# Reading an antibody interface with GNAT10

The starting design is an antibody Fv modelled against chloroplastic GCN5-related N-acetyltransferase 10 (GNAT10) from Arabidopsis thaliana.

Target sequence: CASTESLTSLTQNNAAEIELKYLVSQHGWDVRRLNRDDEDEIRRVSLVQAEAFHIPLALFDDFFFMFFQAEVLSALLYKLKNSPPDRYACLVAEQTSETETLSSSSVVGVVDVTAQTESSVLRYFPGVEEYLYVSGLAVSKSQRRKKMASTLLKACDVLCYLWGFKLLALRAYEDDAAARNLYSNAGYSVVETDPLWTSTWIGRKRRVLMSKRFS

Starting design: VH: EVQLVESGGGLVQPGGSLRLSCAASGFTFSDYYIHWVRQAPGKGLEWVAYISDSGSYTYYADSVKGRFTISADTSKNTAYLQMNSLRAEDTAVYYCAREWELPDAFDIWGQGTLVTVSS VL: DIQMTQSPSSLSASVGDRVTITCRASQSISSYLAWYQQKPGKAPKLLIYAASSLQSGVPSRFSGSRSGTDFTLTISSLQPEDFATYYCQQSYSTPYTFGQGTKVEIK

Predicted starting complex, target first:
């Protein structure tokens, strides 16, 4: 009910205003850009990412998690500081609330979207010069309710349209059937699997390149 | 055997009320969004409302907003549609449907229950 | 609201014919489109989701495709059980909306 107003308040020449509007409000989820001026939100996003991608160790895990979270936070701050606003976005999901509290920052899901020109992707798409890469899709363990991840992916589609791109791309681990089904059901198709020899490296899993075309 | 069964339809006068039930079996009810879709005699499908898997979020078509209320009782695996201030144009077969987690499609439908609003 | 314009409103065809039904969205809906089959007196049945993905248990003669905002349901070789009404439905944004339907009849 609010989606049209969110889009109509955006100007084509002011990417900073895009950061303040919901890209998708659906299924009880609101998805917007991370507020780069909100230090508490940035830390919360880094926690969601760190918890989702941390590989637990048998010993001293709390210690290594703190290092990992610090690295995730540092990387996020670097991207926010050094990326053009129409070539990088950190999208955040929060539960739709009928009570509009001003300081409420209840981010429970995140995804990164980055404009890229890597030949490892472009070689499969003649005539395409750049694409949007979807990465870092993460959902808080305590809030893994239905439709959050799919609503984040729908927001990636909206951003792809708004930025004028024709191709979305991502990689999923070959053995992660849940992620592959999520992306396939969102309209992504497999393009290429990592070469077999990469699976012999200790701790390295093979990935599949998946893409979604808009034209 | 995944199943949705509607009940509660019938004949009612304009301005009256009815409560429809949608009983679920064969799946975890709280994992899915439940929708109501209606079809007037000889006409196409019209989406009416949905309730989220937690029951905390609801959304209504403009044609029924303020008159219909969707709710759910997870302990009974049942969704409800309370229809108030009924009008002749609300006459339809009412279906409940399960929205698949992704890709936002209705993979299971009930058999429908007929609501007739006439004097 | 996103309007879904379905064409044709009806068609007559023979068993074995190739049948094509189109659905146009009033704005971009990405791949968030489903196709349903409905027989008289029965509930709709999901055929295609995500514009082109075939639902489990649906015969391979059904296929879906997208070109921009135009979506197509194709039945490659019509069977006797395929005479029904077909609906498209967008799930990109609320309110979800259906096409007006296409009735496929025996010629």
């Amino acid at each position: 009910c609010a989606s049209t107003e969110s889009l109509t308040s955006l100007t084509q020449n002011n990417a900073a205003e895009i950061e303040l509007k919901y890209l998708v409000s659906q299924h009880g989820w609101d998805v917007r850009r991370l507020n780069r001026d909100d230090e508490d939100e940035i830390r919360r996003v880094s926690l969601v990412q760190a918890e989702a991608f941390h590989i637990p160790l048998a010993l001293f895990d709390d210690f290594f998690f703190m290092f990992f979270q610090a690295e995730v936070l540092s990387a996020l701050l670097y991207k926010l500081k050094n990326s053009p606003p129409d070539r990088y976005a950190c999208l955040v999901a929060e539960q739709t609330s009928e009570t509009e509290t001003l300081s409420s920052s209840s981010v429970v899901g995140v995804v990164d979207v980055t404009a890229q020109t890597e030949s490892s992707v472009l070689r499969y798409f003649p005539g395409v010069e750049e694409y949007l890469y979807v990465s870092g899709l993460a959902v808080s363990k305590s809030q893994r309710r239905k439709k959050m991840a799919s609503t984040l992916l729908k927001a990636c589609d909206v951003l792809c349209y708004l930025w004028g791109f024709k191709l979305l791309a991502l990689r999923a681990y070959e053995d992660d059937a849940a992620a592959r089904n999520l992306y396939s059901n969102a309209g992504y198709s497999v393009v290429e699997t990592d070469p077999l020899w990469t699976s012999t490296w200790i701790g390295r899993k093979r990935r599949v390149l998946m893409s979604k075309r808009f034209s | 055997e995944v199943q949705l069964v509607e009940s509660g339809g019938g004949l009612v006068q304009p301005g009256g009320s009815l409560r429809l039930s949608c009983a679920a079996s064969g799946f975890t009810f709280s994992d899915y969004y439940i929708h109501w879709v209606r079809q007037a005699p000889g006409k196409g499908l019209e989406w009416v409302a949905y309730i989220s898997d937690s029951g905390s979020y609801t959304y209504y078509a403009d044609s029924v907003k303020g008159r219909f209320t969707i709710s759910a009782d997870t302990s009974k695996n049942t969704a409800y549609l309370q229809m108030n201030s009924l009008r002749a144009e609300d006459t339809a077969v009412y279906y409940c449907a399960r929205e698949w987690e992704l890709p936002d499609a209705f993979d299971i439908w009930g058999q429908g229950t007929l609501v007739t609003v006439s004097s | 609201d996103i309007q879904m314009t379905q064409s044709p409103s009806s068609l007559s065809a023979s068993v074995g014919d190739r049948v094509t039904i189109t659905c146009r969205a009033s704005q971009s809906i990405s791949s968030y489109l489903a196709w349903y089959q409905q027989k008289p007196g029965k509930a709709p049945k999901l055929l295609i989701y995500a514009a082109s993905s075939l639902q489990s248990g649906v015969p391979s003669r059904f296929s879906g495709s997208r070109s921009g905002t135009d979506f197509t349901l194709t039945i490659s070789s019509l069977q006797p059980e395929d005479f029904a009404t077909y609906y498209c439905q967008q799930s990109y944004s609320t309110p979800y909306t259906f096409g007006q339907g296409t009735k496929v009849e025996i010629k």

Every structure and outcome here is a computational prediction, and none is measured. Binder residues carry H: for the heavy chain or L: for the light, target residues have no prefix, and numbering is sequential along each chain.

The heavy chain meets a basic loop, where H:Glu101 and H:Glu99 form salt bridges with Lys146 and Lys147, while its tyrosines gather around His27. The light chain lies against the helix bearing Lys154, Asp157 and Val158.

## Mutant 1

Problem: H:Asp53 hydrogen-bonds to the Lys146 backbone, and L:Tyr96 to Gln26 and His27. What do H:Asp53 to Ser and L:Tyr96 to Trp do to predicted affinity?

Solution: Nothing meaningful, so the starting design remains the running best. H:Ser53 finds no lasting partner, and L:Trp96 rests against Gln26 and His27 without hydrogen bonds. The original bonds seem dispensable, or new contacts offset their loss.

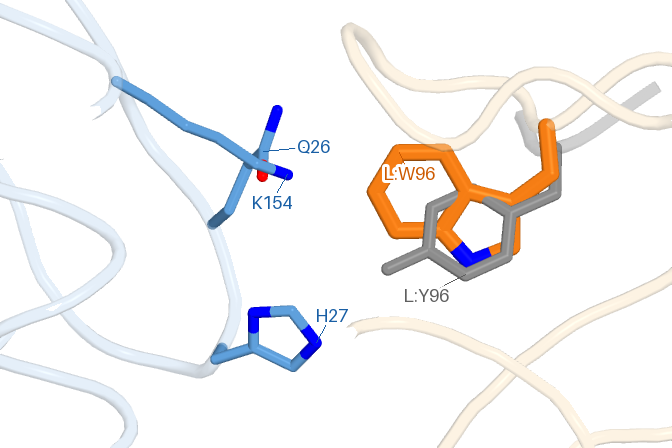
L:Tyr96 to Trp near Gln26, His27 and Lys154, with the old side chain gray, the new one orange and target residues blue. The close-ups each come from a single predicted structure, whose polar contacts are dashed; the description keeps to bonds found in a majority of the models.

## Mutant 2

Problem: H:Asp53 and H:Glu101 contact Lys146, while H:Asp104 pairs with Lys147 and Lys154. Is the combination of H:Asp53 to Ser, H:Glu101 to Asp and H:Asp104 to Glu enhancing, neutral or detrimental for computed affinity?

Solution: Neutral, and it is not kept. H:Ser53 only grazes Lys146, H:Asp101 lies against Arg145 and Lys147, and H:Glu104 bonds to Ser150 and Lys154. Both exchanged acids keep their charge, which may let them trade partners cheaply on this basic surface.

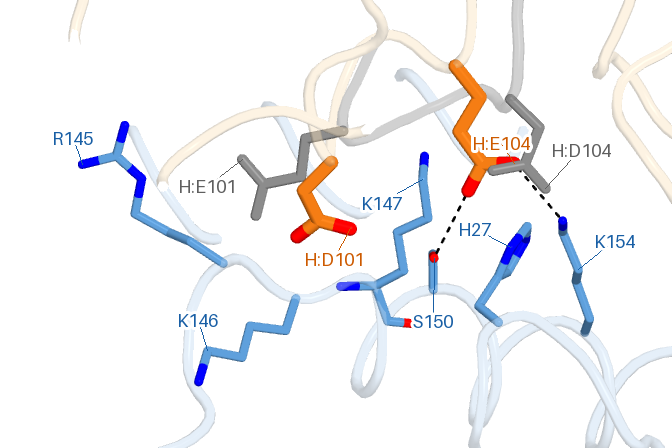
H:Glu101 to Asp and H:Asp104 to Glu among Arg145, Lys146, Lys147, Ser150 and Lys154.

## Mutant 3

Problem: H:Asp53 touches Lys146, and the L:Ser91 backbone bonds to Lys154. With H:Asp53 to Ser and L:Ser91 to His, where does predicted binding stand relative to the running best?

Solution: Far behind, and the binder cannot be placed reliably. Since H:Ser53 is tolerated in the earlier mutants, suspicion falls on histidine, whose bulk may disturb the loop that meets Lys154.

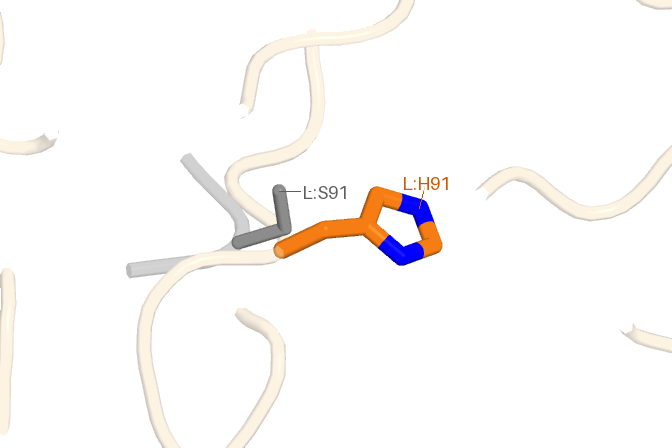
A close view of L:Ser91 to His.

## Mutant 4

Problem: L:Tyr92 lies against Lys154 and Val158, its backbone bonded to Lys154. Would the L:Tyr92 to Trp mutant outcompete the running best?

Solution: Yes, by a large predicted margin, and it becomes the running best. L:Trp92 keeps those contacts, extends to Asp157 and Tyr161, and adds a backbone hydrogen bond to Gln26. Nearby, L:Ser30 gains a bond to Tyr161, though L:Tyr96 loses its bond to Gln26. This lone mutation earns the credit, probably because the larger indole ring covers more of the helix face.

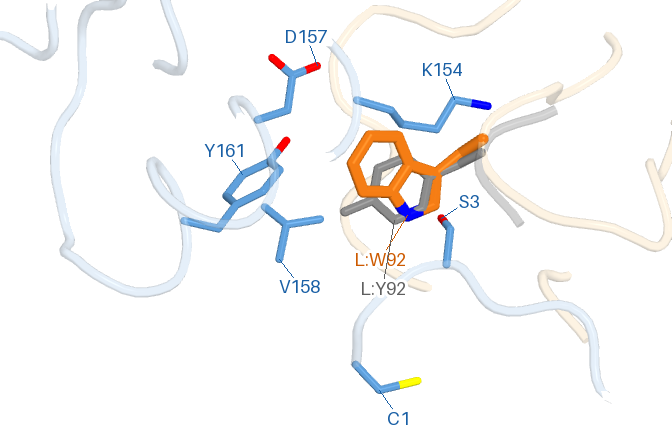
L:Tyr92 to Trp beside Lys154, Asp157, Val158 and Tyr161.

## Mutant 5

Problem: H:Asp53 touches Lys146, H:Tyr59 touches Glu5, and L:Trp92 spans the helix from Lys154 to Tyr161. What do H:Asp53 to Ser, H:Tyr59 to Ser and L:Trp92 to Tyr do to modelled affinity?

Solution: They lower it sharply, leaving no trustworthy arrangement to inspect. Giving up the tryptophan probably contributes, but the share due to H:Ser59 is unknown.

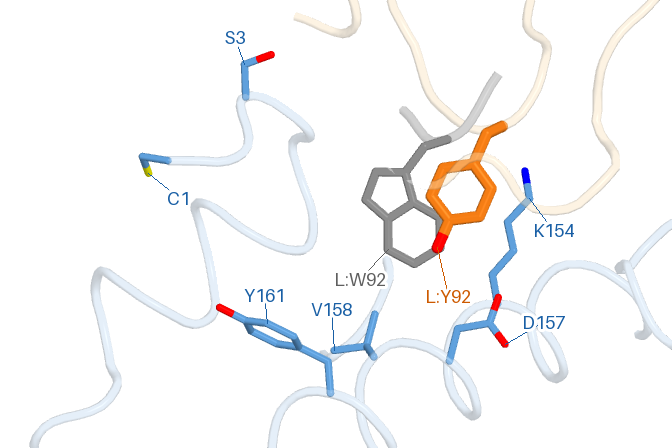
L:Trp92 to Tyr with Lys154, Asp157, Val158 and Tyr161.

## Mutant 6

Problem: H:Leu102 contacts Asn185, while H:Asp53 meets Lys146 and L:Trp92 the helix. How would you classify H:Asp53 to Ser, H:Leu102 to Met and L:Trp92 to Tyr: enhancing, neutral or detrimental?

Solution: Strongly detrimental to predicted binding, with the binder's position uncertain. Losing the indole is again a likely cost, so we cannot judge methionine separately.

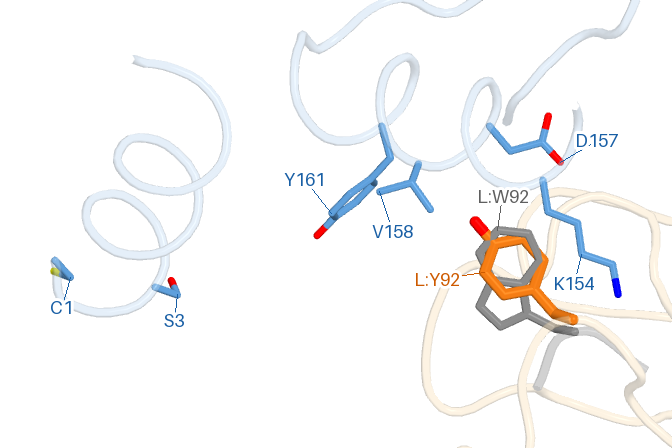
L:Trp92 to Tyr alongside helix residues Lys154, Asp157, Val158 and Tyr161.

## Mutant 7

Problem: H:Glu99 forms a salt bridge with Lys147, and L:Ser30 hydrogen-bonds to Asp157, Tyr161 and Lys212. Where do H:Glu99 to Ser and L:Ser30 to Asp put the binder relative to the running best?

Solution: Far behind in the prediction, and no dependable complex emerges. One mutation removes a charge partner for Lys147, and the other would put an acid beside Asp157. Either could explain the loss.

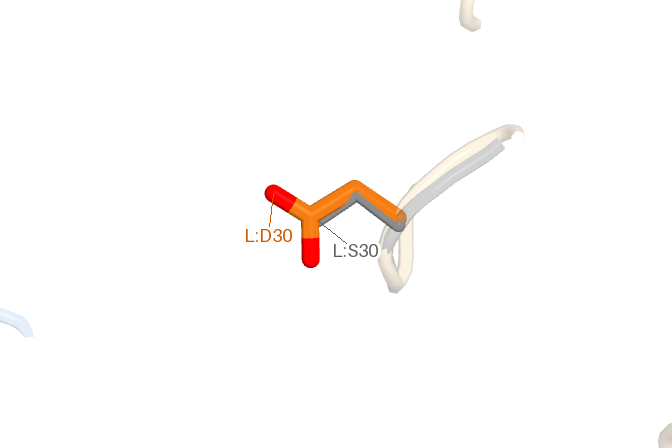
L:Ser30 to Asp, with the old binder laid onto the new pose.

## Mutant 8

Problem: H:Ser52 has no regular target partner, whereas H:Asp53 meets Lys146 and L:Trp92 covers the helix. Would a mutant with H:Ser52 to Tyr, H:Asp53 to Ser and L:Trp92 to Tyr outcompete the running best?

Solution: No, it is predicted to lose heavily, and its placement is unresolved. Beyond the lost tryptophan, a bulky H:Tyr52 might crowd its loop, although no contacts are available to support that.

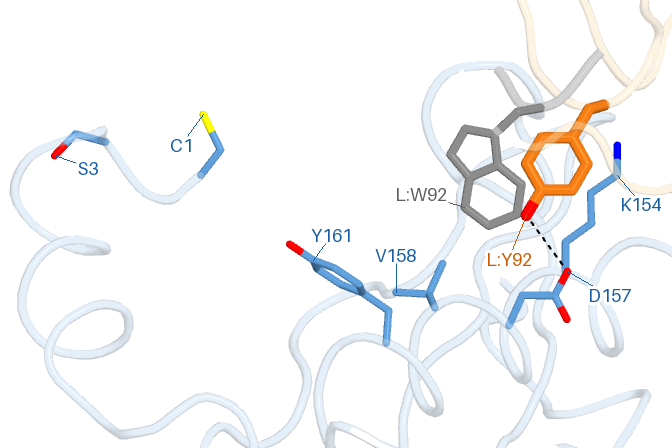
L:Trp92 to Tyr near Lys154, Asp157, Val158 and Tyr161.

## Mutant 9

Problem: L:Ser91 and L:Trp92 both offer backbone bonds to Lys154, and H:Asp53 touches Lys146. What happens to predicted affinity with H:Asp53 to Ser, L:Ser91 to Tyr and L:Trp92 to Tyr?

Solution: It falls steeply, and mutant 4 remains the running best. The modelled contacts are too uncertain to read. The reversion clouds the comparison, but both rings tried at L:91 accompany large losses, suggesting limited room there.

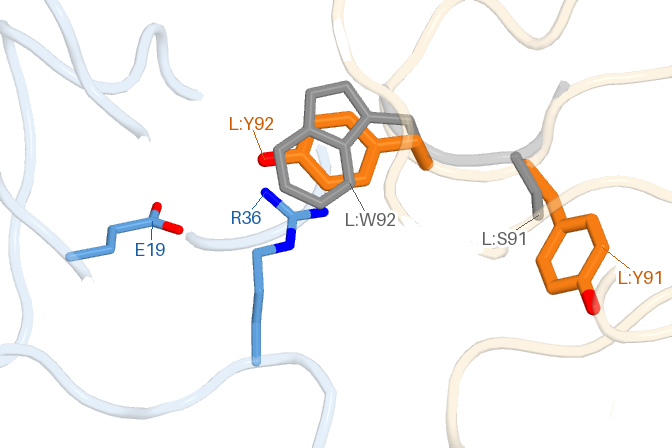
L:Ser91 to Tyr and L:Trp92 to Tyr with Glu19 and Arg36, the old binder superimposed on the new pose.

## Mutant 10

Problem: In the running best, H:Glu101 rests on Lys146, H:Asp104 pairs with Lys147, and L:Ser53 brushes Ser184. Are H:Glu101 to Asp, H:Asp104 to Glu and L:Ser53 to Tyr together enhancing, neutral or detrimental?

Solution: Enhancing for predicted affinity, and all three are carried forward. H:Asp101 hydrogen-bonds with Lys147, while the longer H:Glu104 reaches Lys147, Lys154 and Ser150. L:Tyr53 lies against Ser184 and bonds to the Tyr188 backbone. The same acid exchanges bring no gain in mutant 2, which points toward the tyrosine, but the backgrounds differ and nothing isolates it.

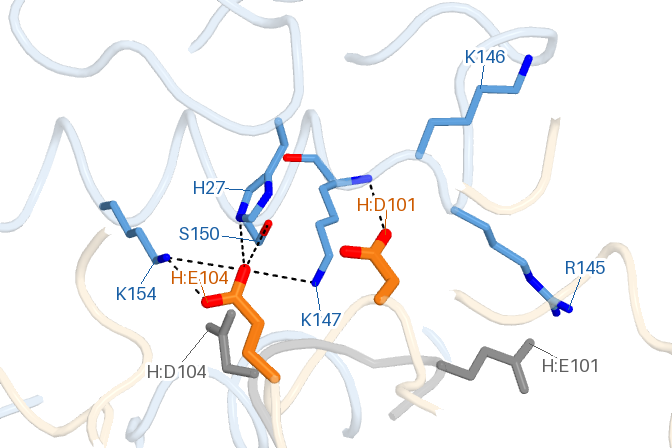
H:Glu101 to Asp and H:Asp104 to Glu beside Lys146, Lys147, Ser150 and Lys154.

## Mutant 11

Problem: L:Tyr32 leans on Lys154, and L:Ser93 scarcely reaches Gln26. Where does the mutant with L:Tyr32 to Trp and L:Ser93 to Asp stand in predicted binding?

Solution: Level with the running best, so neither mutation is kept here. L:Trp32 adds contact with Ala186 and a hydrogen bond to Asp157, and L:Asp93 bonds to Gln26. These added contacts do not explain the flat result.

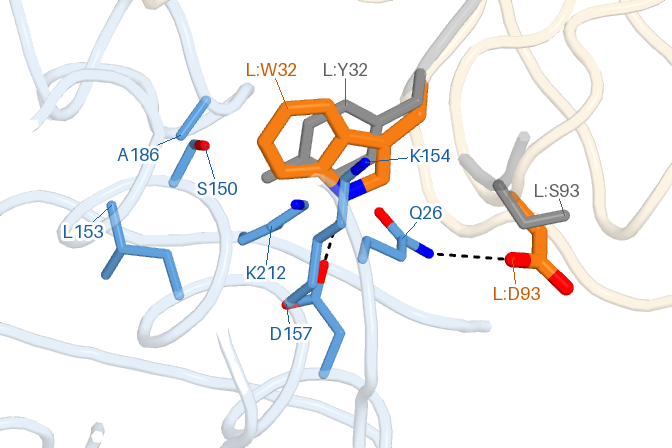
L:Tyr32 to Trp and L:Ser93 to Asp with Gln26, Lys154, Asp157 and Ala186.

## Mutant 12

Problem: H:Gly55 makes no consistent contact, H:Leu102 touches Ser150, Leu182 and Asn185, and L:Tyr32 touches Lys154. Would H:Gly55 to Ser, H:Leu102 to Met and L:Tyr32 to Trp let the binder outcompete the running best?

Solution: Plausibly yes, by a slight predicted margin, and this becomes the running best. H:Met102 additionally reaches Ala149, Leu153 and Ala186. L:Trp32 meets Ser150, Lys154 and Ala186 and bonds to Asp157, while H:Ser55 stays unengaged. Flexible methionine may fit this largely nonpolar patch better, though the gain belongs to the set.

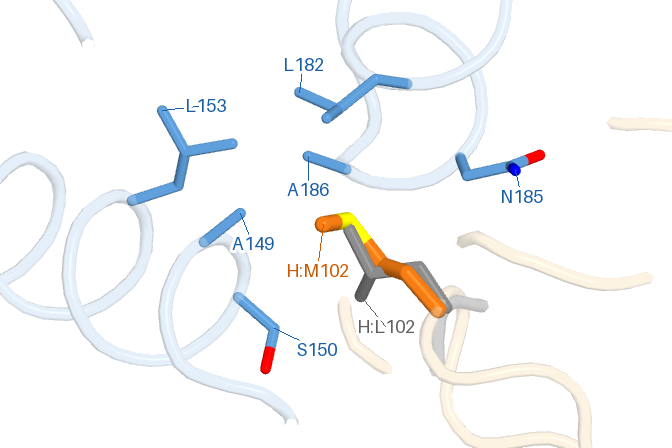
H:Leu102 to Met among Ala149, Ser150, Leu153, Leu182, Asn185 and Ala186.

## Mutant 13

Problem: H:Asp101 touches Arg145 and hydrogen-bonds with Lys147. What does H:Asp101 to Glu do to computed affinity?

Solution: Nothing meaningful, and aspartate stays. H:Glu101 shifts to Lys146, H:Ser54 gains a bond to Arg145, and H:Met102 loses touch with Leu153 and Ala186. The basic loop apparently accommodates either acid.

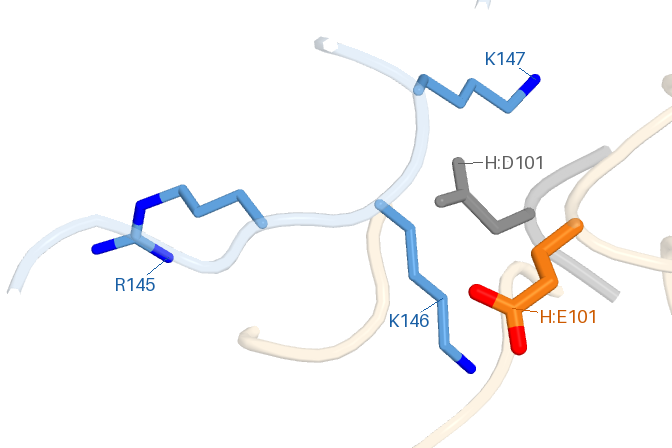
H:Asp101 to Glu beside Arg145, Lys146 and Lys147.

## Mutant 14

Problem: L:Ser30 bonds to Asp157, Tyr161 and Lys212, while L:Tyr53 contacts Ser184 and the Tyr188 backbone. Is pairing L:Ser30 to Ile with L:Tyr53 to Leu enhancing, neutral or detrimental?

Solution: Severely detrimental to predicted binding, with no credible placement of the binder. Both mutations replace a hydroxyl-bearing side chain with a hydrocarbon, so lost hydrogen bonds at either site are a plausible cause.

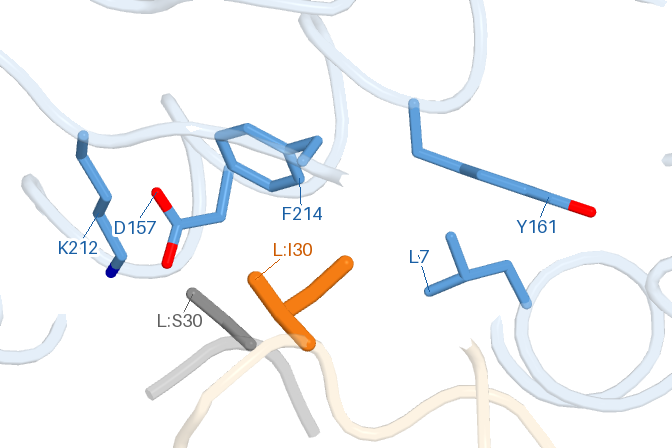
L:Ser30 to Ile near Asp157, Tyr161, Lys212 and Phe214.

## What GNAT10 asks of a binder

The overall best is mutant 12, with a confidently modelled interface and far better predicted binding than the start. It carries H:Gly55 to Ser, H:Glu101 to Asp, H:Leu102 to Met, H:Asp104 to Glu, L:Tyr32 to Trp, L:Ser53 to Tyr and L:Tyr92 to Trp.

Final design: VH: EVQLVESGGGLVQPGGSLRLSCAASGFTFSDYYIHWVRQAPGKGLEWVAYISDSSSYTYYADSVKGRFTISADTSKNTAYLQMNSLRAEDTAVYYCAREWDMPEAFDIWGQGTLVTVSS VL: DIQMTQSPSSLSASVGDRVTITCRASQSISSWLAWYQQKPGKAPKLLIYAASYLQSGVPSRFSGSRSGTDFTLTISSLQPEDFATYYCQQSWSTPYTFGQGTKVEIK

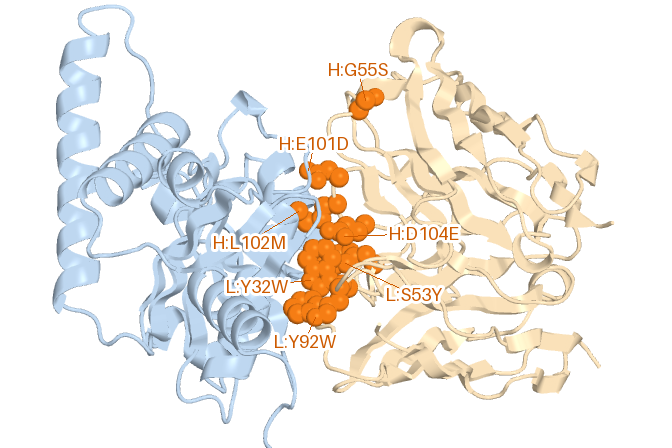
The final complex, with the target pale blue, the binder pale orange and side chains that differ from the start as orange spheres.

The predictions most clearly favor tryptophan at L:92, covering the helix around Lys154 and Val158. They also favor a design with acids at H:99, H:101 and H:104 facing the basic loop and Lys154, with either Asp or Glu serving at H:101. Tyrosine at L:53 near Ser184 has support only in combination, as do, more weakly, methionine at H:102 on the nonpolar patch and tryptophan at L:32 beside Lys154.

They lean toward keeping small, polar serines at L:30 and L:91. The changes to avoid, each inferred from combined mutations, are rings at L:91, an acid or branched hydrocarbon at L:30, leucine at L:53 and loss of the charge at H:99.